User: A phenylalanine flanked by glutamate, with alanine and serine a helical turn to either side, marks this site on a colicin immunity protein from Pseudomonadota. How does a 63-residue minibinder sit against it?

Target: MSAALFEFARSFVVGRLSAEIFSSAYMELWKIERDRGFLQKDDSELNEKLSSIFCLADLYNPDPDREGYELDEESLRIKITQIVG

Starting binder: QKVSEEKKKRAEAAIIELAAILIEIGYSEETIEYYREVIKYLGKKYGVDNAEEIMELFLEASQ

Computed backbone of the complex, before any changes:
């Protein structure tokens, strides 16, 4: 049921989406899937991957004065690539 | 504004990408309806006035 989240993250990894648009859209997609119970139907490994991507998207900050725990576009793409492969 | 137009075009590309993903996975129209909220969100946030039309065009093309 949550295949759309995973494929949307893959589209970002391959460069089809900017980090701003991806992070915005992914977080909204994730919330809808949470609220509709779709995330509960995924196996635990997939669920952990999708939740980790949500947390990473939440840390995206395009401003150069971002905090040390925050991510720029390059860092975000690298970390999500490690999750989706 | 030029920056605003760039974000609008990138949001449009994301709407197209999402629509294509949903159709390729083969979700029913009932299931796709839940994802229309994201398409509406992006359209409202970034000024993509034809966001829902894009989704409808992909659904028709998938037949």
């Amino acid at each position: 049921m949550s295949a759309a989240l995973f494929e949307f993250a893959r589209s970002f990894v391959v460069g089809r989406l900017s980090a701003e648009i991806f992070s915005s859209a992914y977080m909204e997609l994730w919330k809808i899937e949470r609220d509709r119970g779709f995330l509960q139907k995924d196996d635990s490994e997939l669920n952990e991957k999708l939740s980790s991507i949500f947390c990473l998207a939440d840390l995206y900050n395009p401003d150069p004065d971002r905090e040390g725990y925050e991510l720029d576009e390059e860092s975000l793409r690298i970390k999500i690539t490690q999750i989706v492969g | 504004q030029k920056v605003s137009e760039e974000k609008k075009k990138r949001a449009e590309a994301a709407i197209i990408e999402l629509a294509a993903i949903l159709i390729e996975i083969g979700y029913s129209e009932e299931t796709i309806e839940y994802y229309r909220e994201v398409i509406k969100y992006l359209g409202k946030k970034y000024g993509v006035d034809n966001a829902e039309e894009i989704m409808e065009l992909f659904l028709e093309a998938s037949q």

Model: Structures and binding effects here are all computed, not measured. The binder's first helix rests I21 on that phenylalanine, target F8, while binder K7 and E17 form salt bridges with target E20 and R16. Its second helix covers target A25, E28, L29 and I32. Each trial edits the best design so far, the parent, and is compared with it.

User: Which better describes the L18F, V38F variant: a stronger binder than the start, or a weaker one?

Model: A stronger binder, as predicted, and it becomes the parent. In helix 1, L18 touches only target L29, whereas F18 also reaches A4 and F8. In helix 2, F38 keeps target L29 and I32 and trades E28 for F8 and A25. The rings probably fill this hydrophobic patch better, though neither can be credited alone.

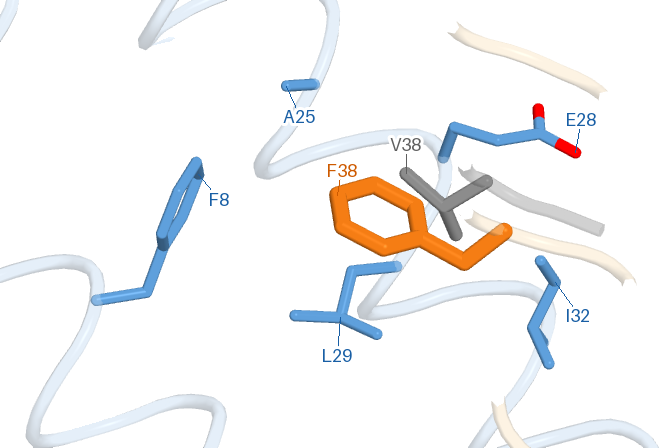
V38F beside target F8, A25, L29 and I32, with the old side chain gray, the new one orange and target residues blue. Each close-up shows one of several predicted models, with close polar atoms joined by dashes; some don't hold up in repeat predictions, and the text doesn't count them.

User: How do A11R and F38Y alter the interaction?

Model: It is predicted to be greatly diminished, so the parent stays. A11 grazes target I21 and binder F38 lies on the hydrophobic patch, but the variant cannot be placed reliably. A buried hydroxyl or a crowded arginine might be responsible.

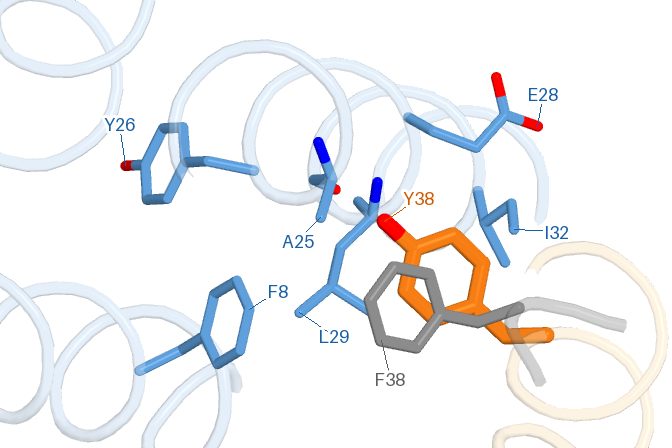
F38Y laid onto the parent's pose, near target F8, A25, Y26 and L29.

User: With K7E, E17Q, F18A and K45R, would you call the result stronger or weaker?

Model: Far weaker in the prediction, and not kept. No dependable binding arrangement emerges. Judging from the parent, E7 would face the like charge of target E20, Q17 cannot form the salt bridge to target R16, and A18 gives up the ring against target F8. K45 has little contact to lose.

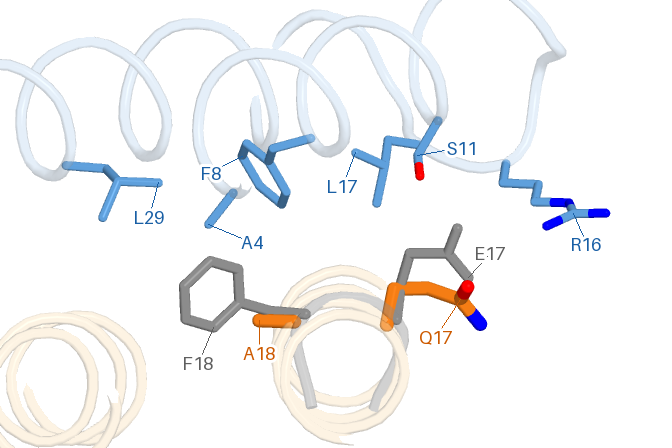
E17Q and F18A superimposed on the parent's pose, near target F8, S11, R16 and L29.

User: Is the A20S, Y34I variant a stronger binder than the parent, or a weaker one?

Model: A stronger one, by computation, and both replacements carry forward. Position 20 makes no lasting target contact either way, and I34 in helix 2 lies against target R36 and F38 as the tyrosine does. Binder E37 no longer sits close to target E28, which may ease repulsion, but the edited positions' own contacts do not explain the gain.

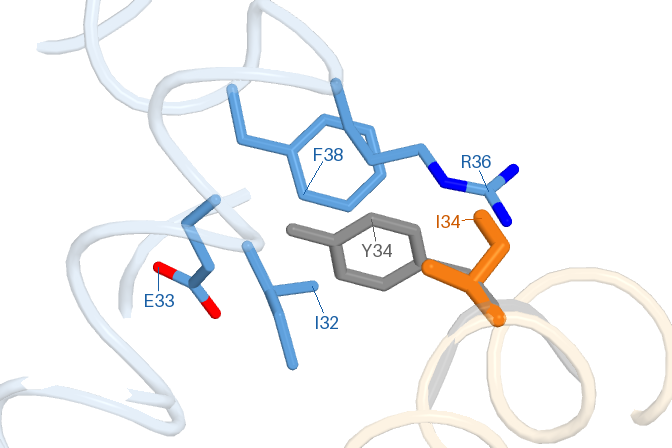
Y34I beside target I32, E33, R36 and F38.

User: What do A14Y, I21R, I25L and Y41F do to the interaction?

Model: They sharply diminish it in the model, and the set is dropped. The binder shifts: positions 14, 21 and 25 in helix 1 lose their hold, although F41 still meets target E28. Plausibly, arginine suits the spot against target A4, E7 and F8 poorly, or tyrosine is too large for position 14.

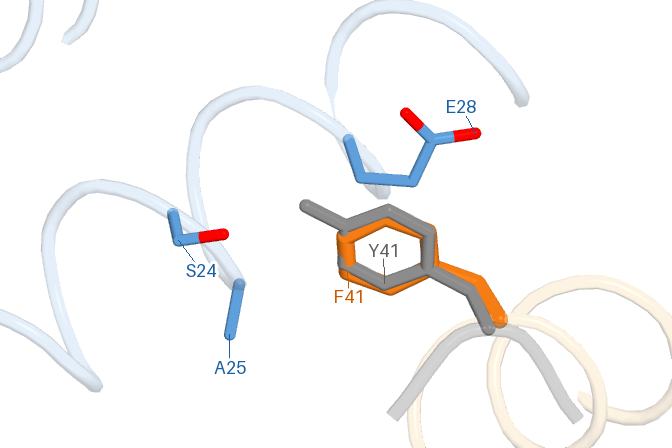
Y41F beside target S24, A25 and E28.

User: If T31Q, E37P, Y41F and G47Q are made, is the binder stronger or weaker?

Model: Stronger, the prediction says, giving a new parent. In helix 2, Q31 gains a contact with target M1, and F41 adds target S24 to E28. P37 only skims target I32, which the glutamate leans on, but removing an acid near target E28 may help. Loop position 47 stays out of the interface.

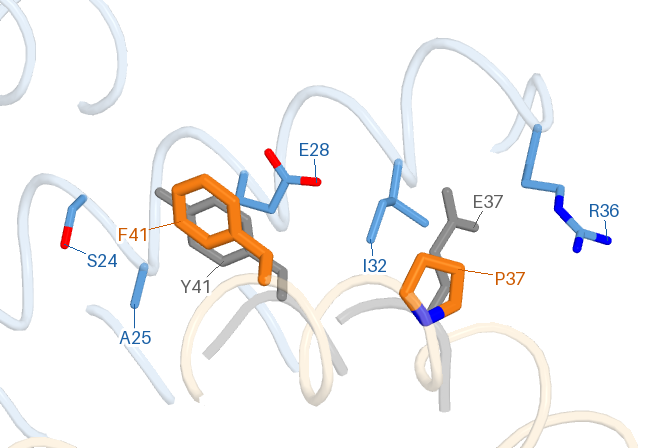
Y41F and E37P near target S24, E28, I32 and R36.

User: Which describes F18W, I21M, Y35F and F41M together: stronger or weaker?

Model: Much weaker, as modelled, so the parent stands. All four replace interface residues, and the variant finds no convincing placement. F35 lacks the hydroxyl that hydrogen-bonds to target E33, and tryptophan may overfill the space by target A4, F8 and L29.

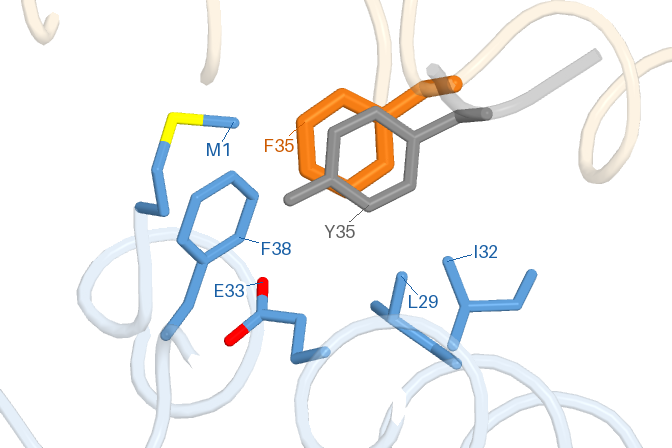
Y35F near target L29, I32 and E33.

User: State how K7I, I21Y, F38V and F41Y alter the interaction.

Model: It is expected to be greatly diminished, and none is retained. The bound arrangement is uncertain. Positions 38 and 41 revert to their starting residues, I7 cannot pair with the charge of target E20, and Y21 may be too bulky against target A4, E7 and F8.

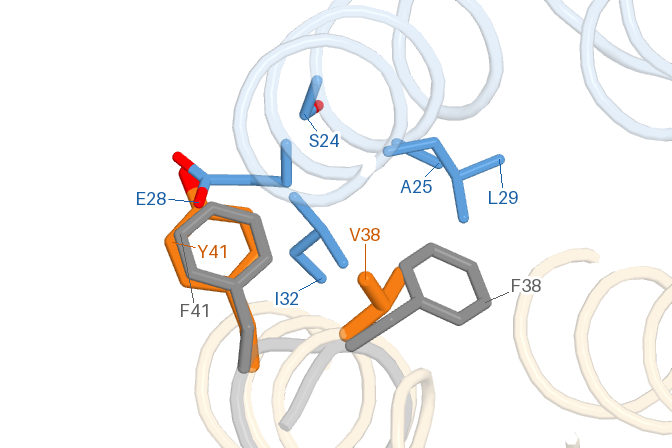
F38V and F41Y near target S24, A25, E28 and L29.

User: Would A11K with Y27E make a stronger or weaker binder?

Model: A far weaker one by prediction, leaving the parent unchanged. Loop residue Y27 rests on target M1 and hydrogen-bonds to its backbone, while E27 does neither. K11 brushes target I21 just as alanine does. Elsewhere, binder K7 loses its salt bridge and binder E24 approaches target E7, so repulsion may compound the lost contacts.

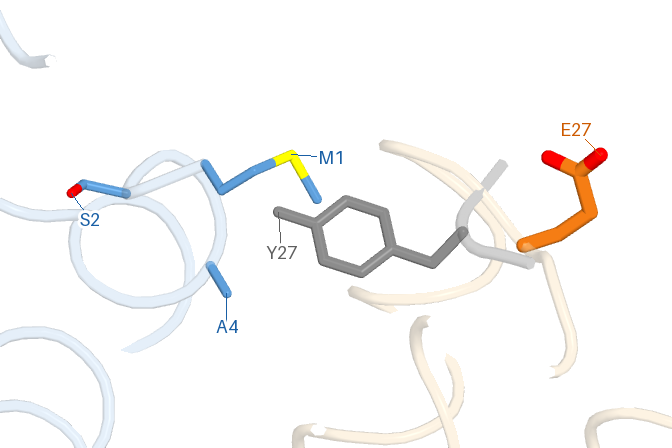
Y27E beside target M1, S2 and A4.

User: Is the A11I, I25F variant better described as stronger or weaker than the parent?

Model: Much weaker, computationally, and it is set aside. I11 makes fuller contact with target I21, and F25 adds target E7 to A3 and A4, while binder Y46 loses target I21. These contacts do not readily explain so large a drop.

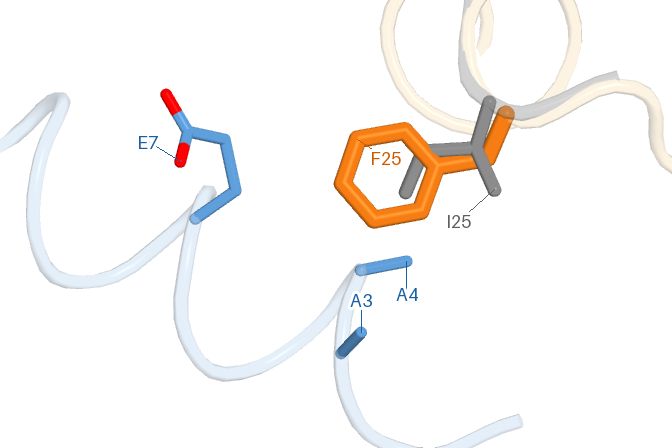
I25F beside target A3, A4 and E7.

User: How does the interaction respond to K7L, E17G, F18N and I21V?

Model: It is predicted to fall steeply, so the parent holds. The salt bridges to target E20 and R16 disappear, along with the hydrogen bond to target S11. Neither N18 nor V21 retains the packing against target A4 and F8. Helix 1 thus loses polar and hydrophobic contacts together, which likely accounts for the drop.

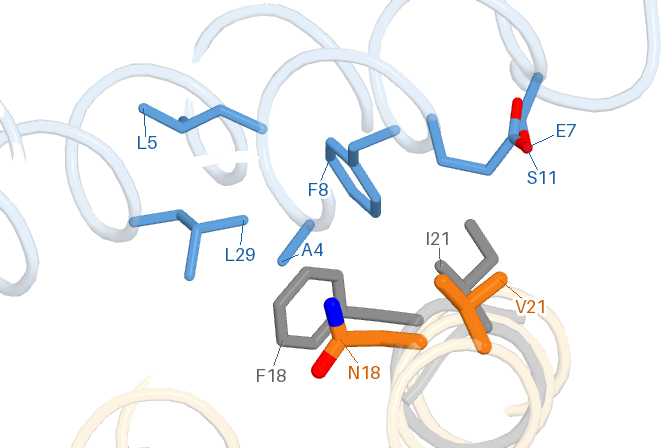
I21V and F18N near target A4, E7, F8 and L29.

User: Given A11G and L42V, would you call the binder stronger or weaker?

Model: Far weaker, as computed, and neither is kept. L42 in helix 2 sits on target A25, which the shorter valine scarcely reaches. G11 still grazes target I21, but binder K7 loses target E20 and binder F18 loses target A4. Both new residues favor helices less than the old ones, which may contribute.

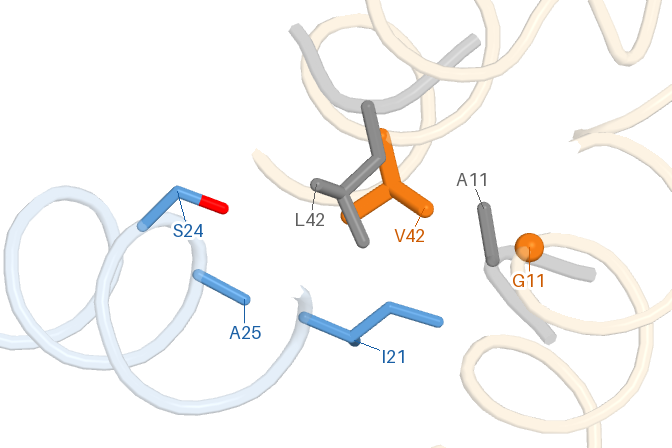
L42V and A11G near target I21, S24 and A25.

User: Which fits the I25L, E29P variant: a stronger binder or a weaker one?

Model: A stronger binder in the prediction, and it takes over as parent. L25 covers target A3 and A4 as isoleucine does, and position 29 has no stable target contact before or after. Binder Y46 gains a hydrogen bond to target E20. Proline might steady the start of helix 2, but the local contacts leave the cause open.

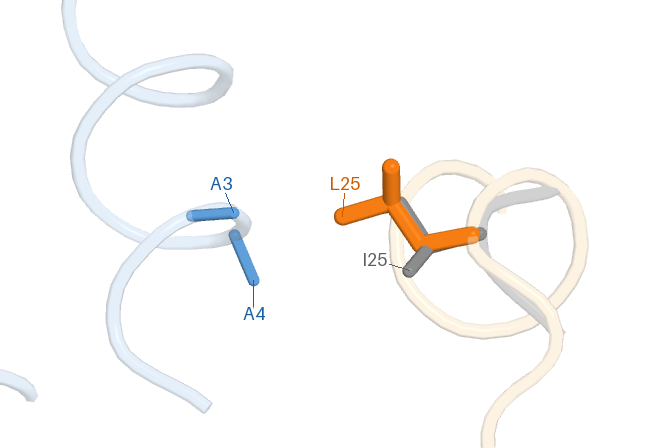
I25L beside target A3 and A4.

User: State the effect of F18Y, L25I, Y35F and Y46V on the interaction.

Model: The modelled interaction is greatly diminished, so the parent remains. Y18 and I25 keep the same target neighbors. F35 preserves its packing but loses the hydrogen bond to target E33, while V46 gives up those to target E20 and S24 and hardly reaches target I21. The lost bonds are plausible causes, as is a hydroxyl on the hydrophobic patch.

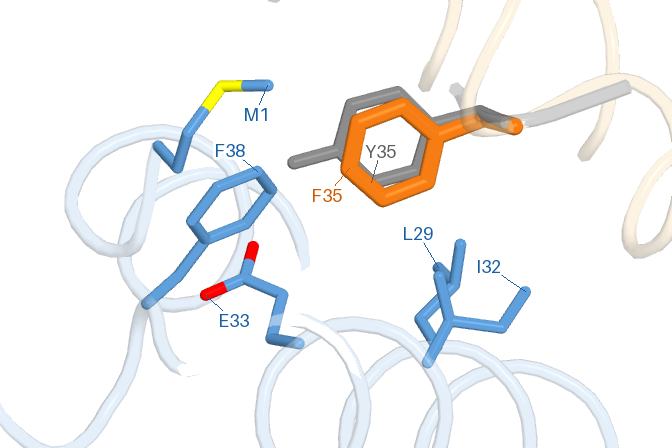
Y35F among target M1, L29, I32, E33 and F38.

User: If R10K, E17D, Y27V and F38M are made, is the result stronger or weaker?

Model: Neither; predicted binding is comparable, and the parent is retained. M38 covers target A25, E28 and L29 like the phenylalanine. D17 keeps the hydrogen bond to target S11 and adds a salt bridge to R16. V27 touches target M1 without the backbone bond, and K10 has a looser contact with target S18. Gains and losses may cancel.

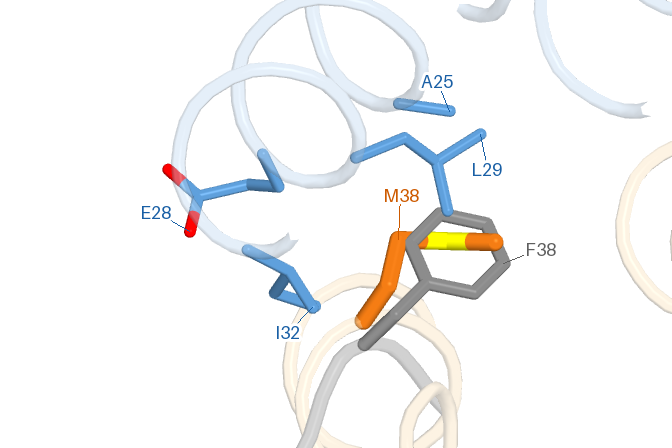
F38M beside target A25, E28, L29 and I32.

User: Is the R10I, I21V variant stronger than the parent, or weaker?

Model: Weaker, by prediction, and it is not adopted. I10 only brushes target S18, where arginine rests, and V21 loses isoleucine's close fit against target A4, E7 and F8. Binder Y27 also loses its hydrogen bond to target M1. The shorter side chains probably seat helix 1 less snugly.

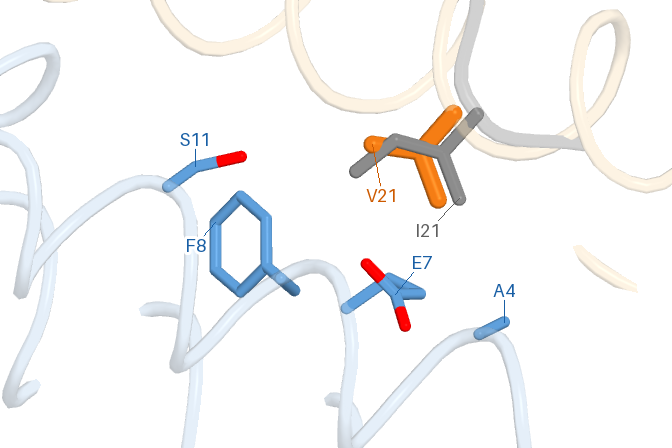
I21V beside target A4, E7, F8 and S11.

User: Which design is best overall, and what does this target want from a binder?

Model: The best carries L18F, A20S, I25L, E29P, T31Q, Y34I, E37P, V38F, Y41F and G47Q. It is predicted to bind far better than the start, with a confidently modelled interface.

Final binder: QKVSEEKKKRAEAAIIEFASILIELGYSPEQIEIYRPFIKFLGKKYQVDNAEEIMELFLEASQ

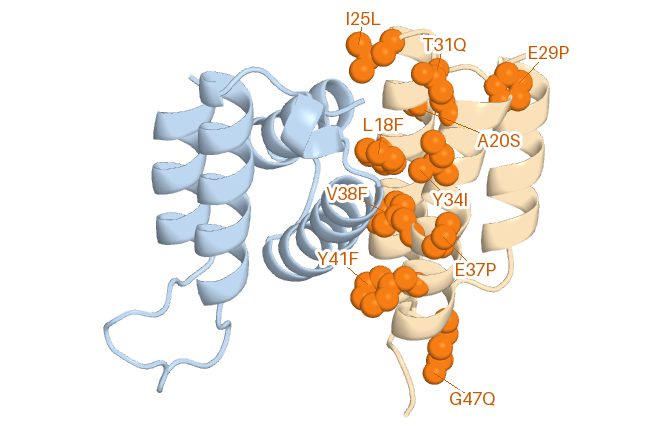
The whole final complex, with the target pale blue, the binder pale orange and side chains that differ from the start as orange spheres.

The predictions favor a hydrophobic center over target A4, F8, A25 and L29. On the binder, that means phenylalanine at 18, isoleucine at 21, leucine at 25 and 42, and phenylalanine or possibly methionine at 38, with I34 and F41 extending the contact along helix 2.

Around that center they favor matched polar groups: binder K7 against target E20, an acid at 17 near target S11 and R16, Y35 bonding to target E33, and Y46 bonding to target E20 and S24. Binder position 27 appears to need a side chain that can rest on target M1.

Because the replacements come in groups, the warnings about single positions are inferences. The predictions disfavor designs that shrink binder residues 18, 21, 42 or 46, add a hydroxyl at 18 or 38, remove the one at 35, put an acid at 7 or 27, replace A11, or place bulkier residues at 21 or 25.